# Shaping a nanobody against phosphoribosyl-ATP pyrophosphatase

A tyrosine at the junction of a loop and a helix is the landmark of this site on phosphoribosyl-ATP pyrophosphatase, a histidine biosynthesis enzyme from Bacillota. Around it lie other aromatic rings, two lysines and a cluster of acidic side chains.

Target sequence: MNEFEQLYQTVLERKEHPEEGSYTSYLYEKGLEKILKKVGEENTEVIIAALSQKNEDLINELGDLFYHLFVLMVEKGVTLSEVQEELARRSQKKHNLKAERKPITNY

Starting nanobody: QVQLQESGGGTVQPGGSLKLSCSAAPEYSSRLRSMGWFRQAPGQEREFVAGILLKYGFIYYADSVKGRFTISRDNAMNAVYLQMNSVKAEDTAVYYCAASDWILDLNKLIDWDYWGQGTQVTVSS

All structures and outcomes described here were predicted by computation, and none was measured.

In the starting model, the binder's CDR2 loop gathered L53, Y56 and F58 around target Y23. Binder R33, in CDR1, formed a salt bridge with target D64, while binder K55 paired with target E42, E61 and D64. CDR3 followed the target loop from E19 to S22. Each mutant was compared with the parent, the best design at that point. Residues below belong to the binder unless marked as the target's.

## Y56D and I103P

Changing Y to D at position 56 and I to P at position 103 left predicted binding about the same, and the parent was kept. Position 56 traded contacts with target H68 and D64 for salt bridges to target K34 and K38 and a hydrogen bond to target Y23, perhaps an even exchange. P103, in CDR3, only grazed that tyrosine.

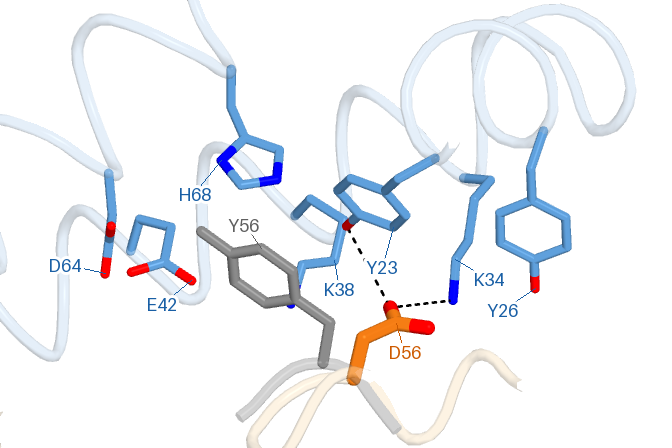
Y56D near target Y23, K34 and K38, with the old side chain gray, the new one orange and target residues blue. These views use one predicted model apiece and draw its polar contacts as dashes; a bond that most other predictions lack is treated as absent in the text.

## F58I and L104F

With F to I at position 58 and L to F at position 104, the predicted effect was negative. F104 reached target L7, T10 and Y67, but I58 lacked the old ring's contacts with target G21 and S22. The loss along the loop may have outweighed the new CDR3 packing.

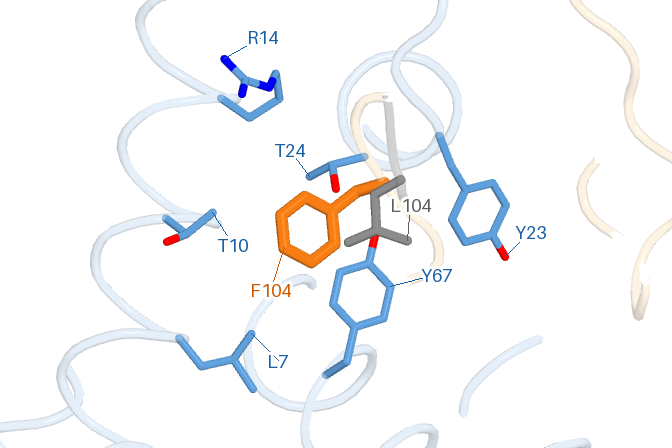
L104F beside target L7, T10 and Y67.

## Y56W and F58P

Y to W at position 56 and F to P at position 58 were together predicted to diminish binding. The larger W56 added contacts with target K38 and E42, whereas the compact proline gave up target G21 and S22. Extra bulk at one position apparently could not make up for a missing ring at the other.

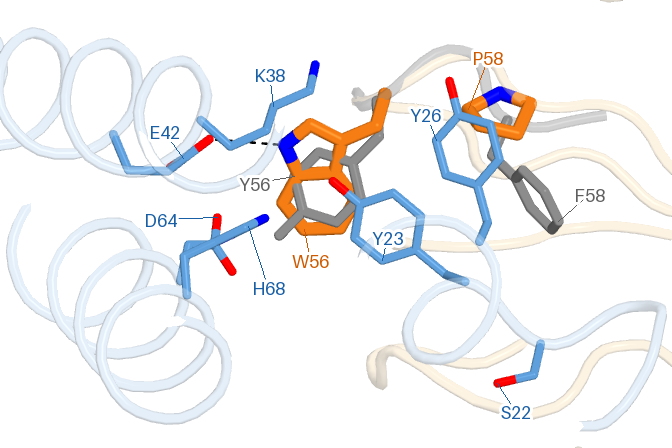
Y56W and F58P with target Y23, Y26, K38 and E42.

## F58P and Y60D

Combining F to P at position 58 with Y to D at position 60 made binding far less likely, by the model. No reliable bound arrangement emerged, so the new contacts were unknown. Both CDR2 rings had rested on the target loop, and an aspartate might also be repelled by target E20.

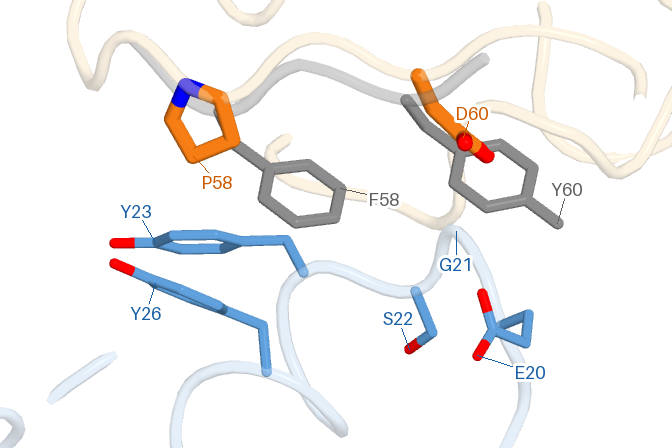
F58P and Y60D with target E20, G21 and Y23.

## L53A and Y56D

L to A at position 53 and Y to D at position 56 were predicted to boost binding, and this mutant became the parent. D56 formed hydrogen bonds with target Y23 and Y26 and a salt bridge with target K34, all natural partners for a carboxylate. A53 still touched target Y23. Since D56 had brought no gain in its earlier pairing, a smaller neighbour may have helped it settle.

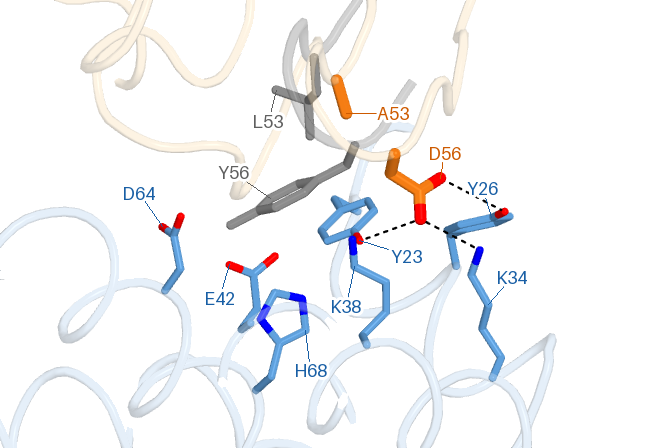
L53A and Y56D near target Y23, Y26 and K34.

## I103P and L104F

The mutant carrying I to P at position 103 and L to F at position 104 was expected to be a stronger binder, and both mutations were carried forward. F104 kept the backbone hydrogen bond to target Y23 and added packing against target Y67. Proline preserved the contact with target Y23 and may have stiffened CDR3.

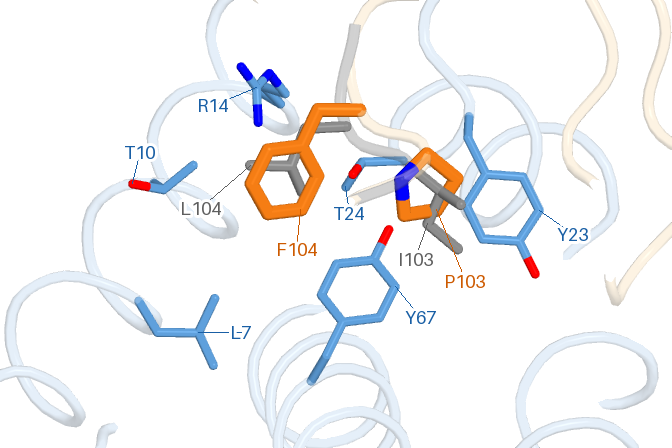
I103P and L104F beside target Y23 and Y67.

## F58M, W102L and P103I

For F to M at position 58, W to L at position 102 and P to I at position 103, the predicted effect was strongly negative. M58 lost target S22, and L102 no longer reached target Y67, although I103 now did. Replacing two broad rings and a proline plausibly loosened the fit.

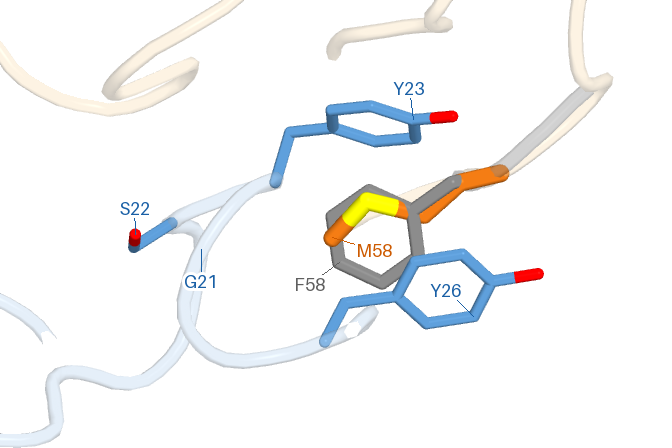
F58M with target G21, S22, Y23 and Y26.

## D56Y, P103I and K108R

D to Y at position 56, P to I at position 103 and K to R at position 108 gave a mutant expected to bind more weakly. Y56 made hydrogen bonds to target E42 and D64 in place of the polar links to target Y23 and K34, and R33 lost a salt bridge to target E61. These losses may have dominated, as I103 gained packing and R108 still paired with target E19.

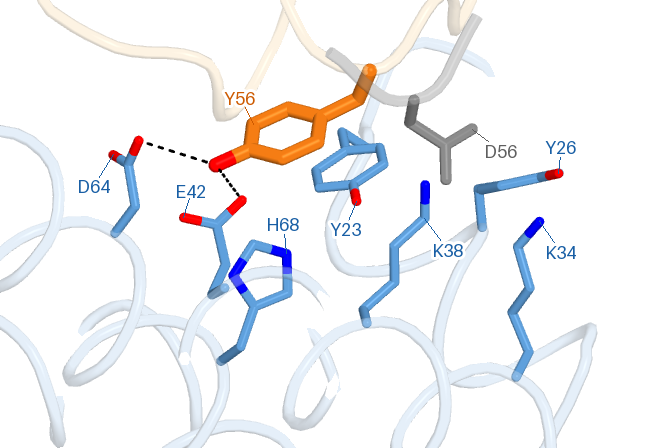
D56Y among target Y23, K34, E42 and D64.

## R31I, F58R and N107V

After R to I at position 31, F to R at position 58 and N to V at position 107, the model found binding much less likely. It could not place the nanobody with confidence. R31 and N107 had made only glancing contacts, so suspicion fell on the charged arginine replacing a ring that had lain against target Y23 and Y26.

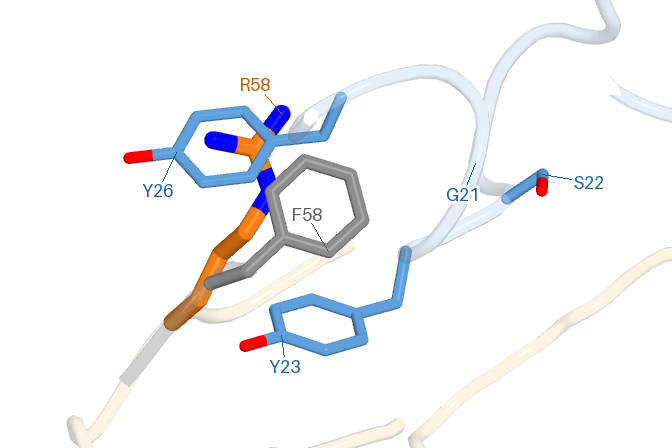
F58R with target S22, Y23 and Y26.

## S30K, A53T and I110E

S to K at position 30, A to T at position 53 and I to E at position 110 had a positive predicted effect, and all three passed into the parent. K30, in CDR1, formed a salt bridge with target D57, which serine had only brushed. T53 stayed against target Y23, and E110 made no lasting contact. The new charge pair was the likeliest explanation, though it was not tested alone.

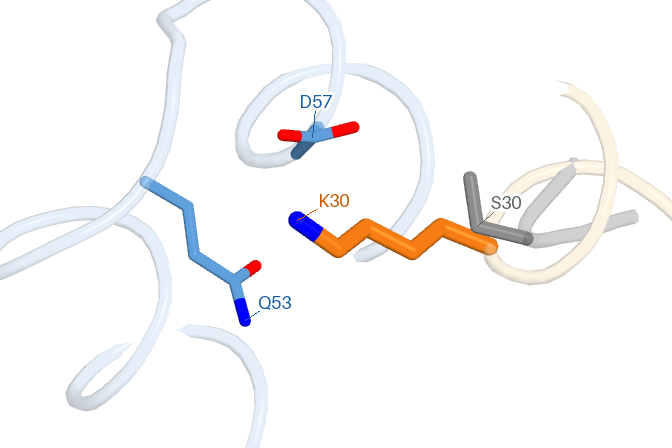
S30K near target Q53 and D57.

## K30S, P103I and F104L

Changing K to S at position 30, P to I at position 103 and F to L at position 104 was predicted to diminish binding. The salt bridge to target D57 disappeared, as did packing on target L7 and Y67. Leucine's new contacts with target T10 and S22 seemed insufficient compensation.

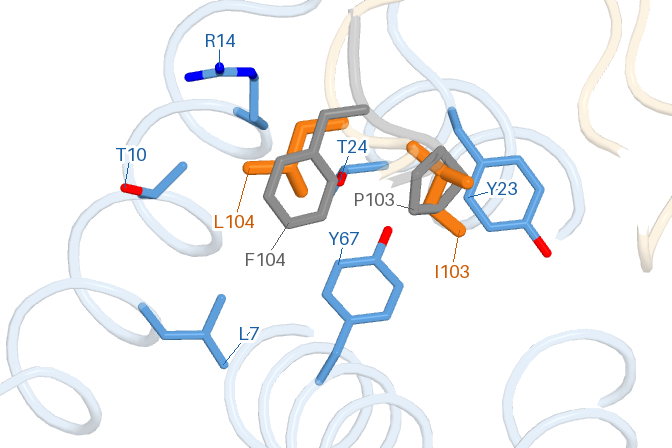
P103I and F104L with target L7, T10, Y23 and Y67.

## K30L, F58L and D105H

With K to L at position 30, F to L at position 58 and D to H at position 105, a far weaker binder was expected. Positions 30 and 105 lost their salt bridges to target D57 and R14, and the unchanged D56 lost its bridge to target K34. L58 also withdrew from the target loop, so the damage was probably shared across all three CDRs.

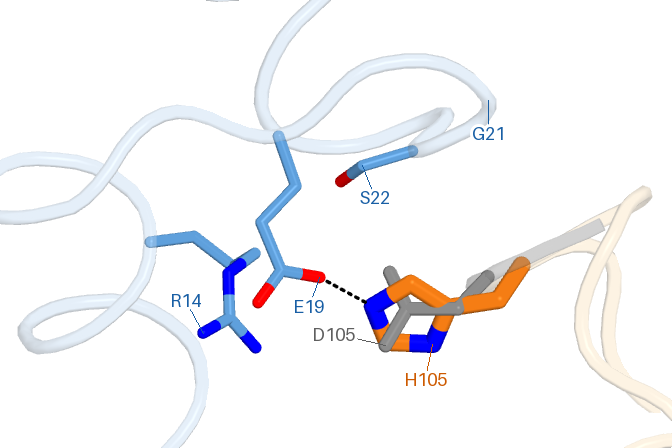
D105H beside target R14, E19 and S22.

## R31P and P103K

R to P at position 31 and P to K at position 103 made the nanobody less likely to bind, by the model. Contacts at these positions changed little and did not explain the result. The effect may have been indirect, since D56 lost its salt bridge to target K34 and D105 its hydrogen bond to target S22.

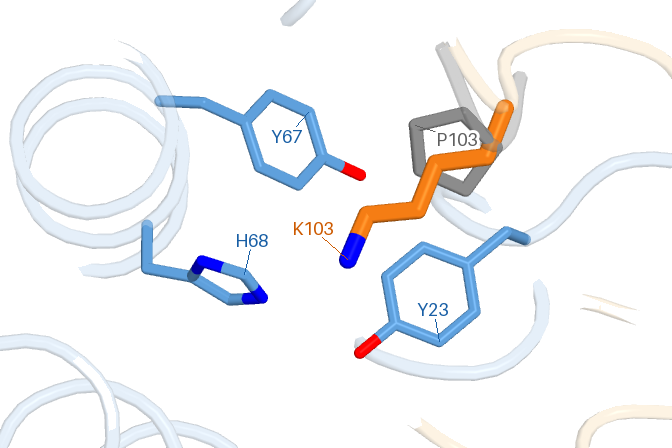
P103K near target Y23, Y67 and H68.

## R33L and L106I

Mutating R to L at position 33 and L to I at position 106 was predicted to diminish binding sharply. L33 still touched target D64 but, being uncharged, could not form salt bridges with it or target E61. I106 preserved the backbone hydrogen bond to target G21, which pointed to the lost charge as the main cost.

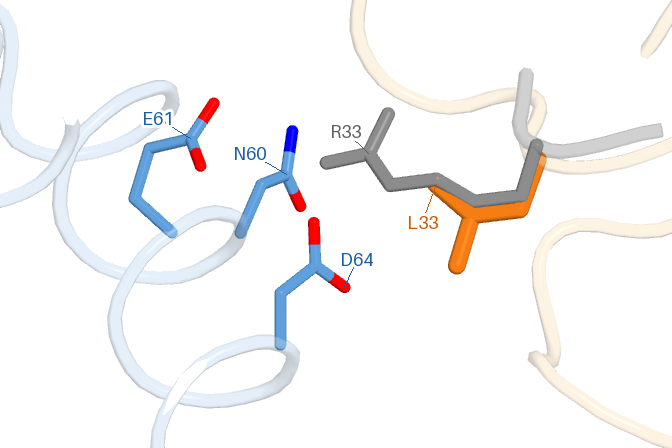
R33L with target N60, E61 and D64.

## P103S and D105Y

P to S at position 103 and D to Y at position 105 had a large negative predicted effect. Serine let go of target Y23. Y105 packed against target R14 and hydrogen bonded to it, but a neutral ring was apparently a poor substitute for a carboxylate opposite arginine.

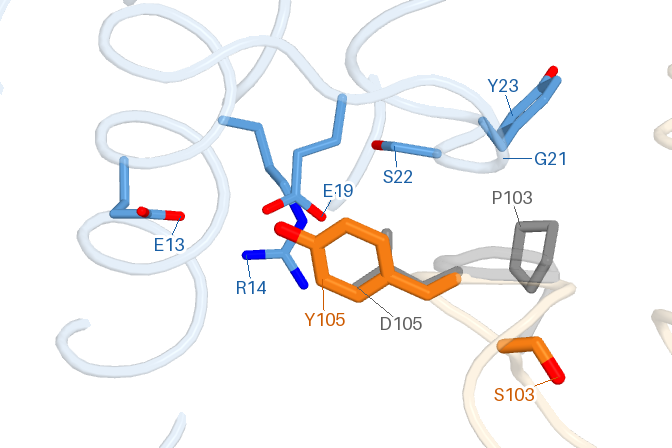
P103S and D105Y near target R14, E19, S22 and Y23.

## Y60F and N107F

For Y to F at position 60 and N to F at position 107, the predicted effect was neutral, and neither was retained. F60 kept the packing on target E20 and G21, suggesting that the hydroxyl was dispensable. F107 lay along the target loop, a gain perhaps cancelled by the loss of the salt bridge between K108 and target E19.

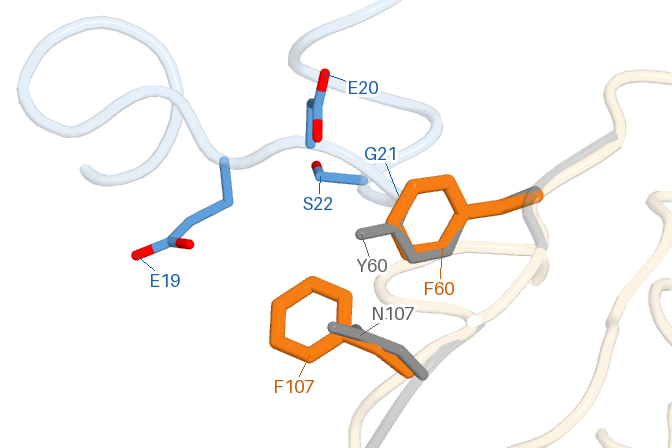
Y60F and N107F beside target E19, E20 and G21.

## D56E and L106Y

D to E at position 56 and L to Y at position 106 were expected to yield a much weaker binder. The longer acid paired with target K38 instead of K34, lost the hydrogen bond to target Y23 and approached the like charge of target E42. Y106 kept its backbone bond, so the length of the acid may have mattered most.

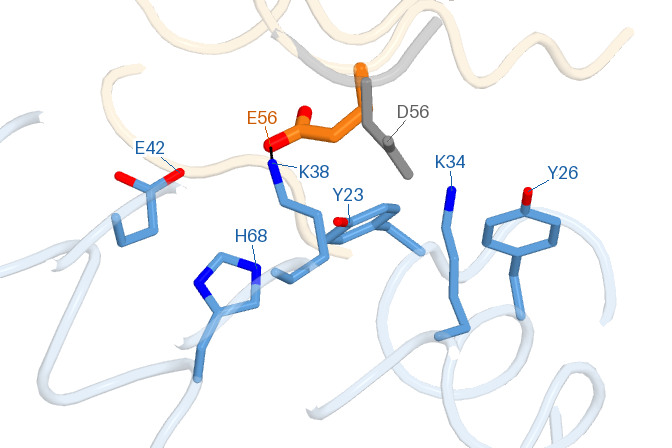
D56E among target Y23, K34, K38 and E42.

## R33M and T53L

The mutant with R to M at position 33 and T to L at position 53 was far less likely to bind, by the model. Methionine, like leucine before it, touched target D64 without replacing either salt bridge. L53 remained on target Y23 while P103 lost that contact, possibly through crowding.

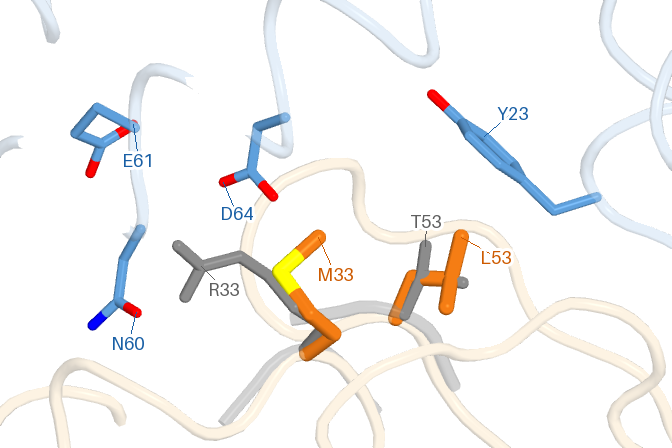
R33M and T53L with target Y23, E61 and D64.

## The resulting design

The best design overall carried S to K at position 30, L to T at position 53, Y to D at position 56, I to P at position 103, L to F at position 104 and I to E at position 110. Its interface was modelled with confidence, and it was expected to be a far stronger binder than the starting nanobody.

Final sequence: QVQLQESGGGTVQPGGSLKLSCSAAPEYSKRLRSMGWFRQAPGQEREFVAGITLKDGFIYYADSVKGRFTISRDNAMNAVYLQMNSVKAEDTAVYYCAASDWPFDLNKLEDWDYWGQGTQVTVSS

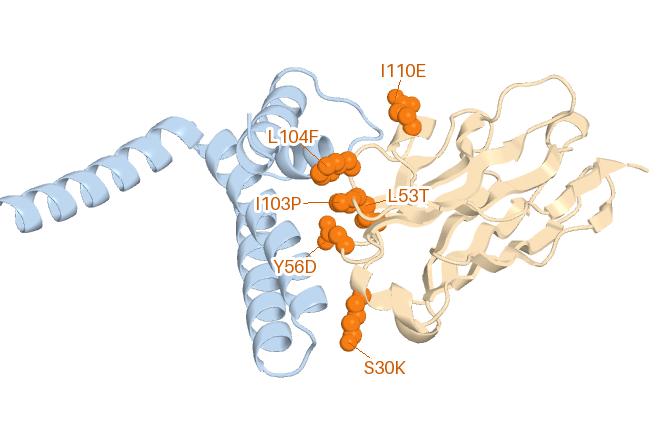
The whole final complex, with the target pale blue, the binder pale orange and side chains that differ from the start as orange spheres.

## What this target wants from a binder

Because mutations always came in groups, the role of each position remained an inference. The predictions favored surrounding target Y23 with F58, a small residue at position 53 and P103, with W102 and F104 against target Y67 and an aromatic ring at position 60 on the target loop. Backbone hydrogen bonds from positions 104 and 106 tied CDR3 to target Y23 and G21.

Around this core, the predictions favored matched charges: K30 opposite target D57, R33 opposite target E61 and D64, a short acid at position 56 beside target K34, and D105 opposite target R14. K55 also engaged the acidic cluster but was never varied. They disfavored replacing F58, removing the charge at position 33 or 105, and lengthening D56 to glutamate.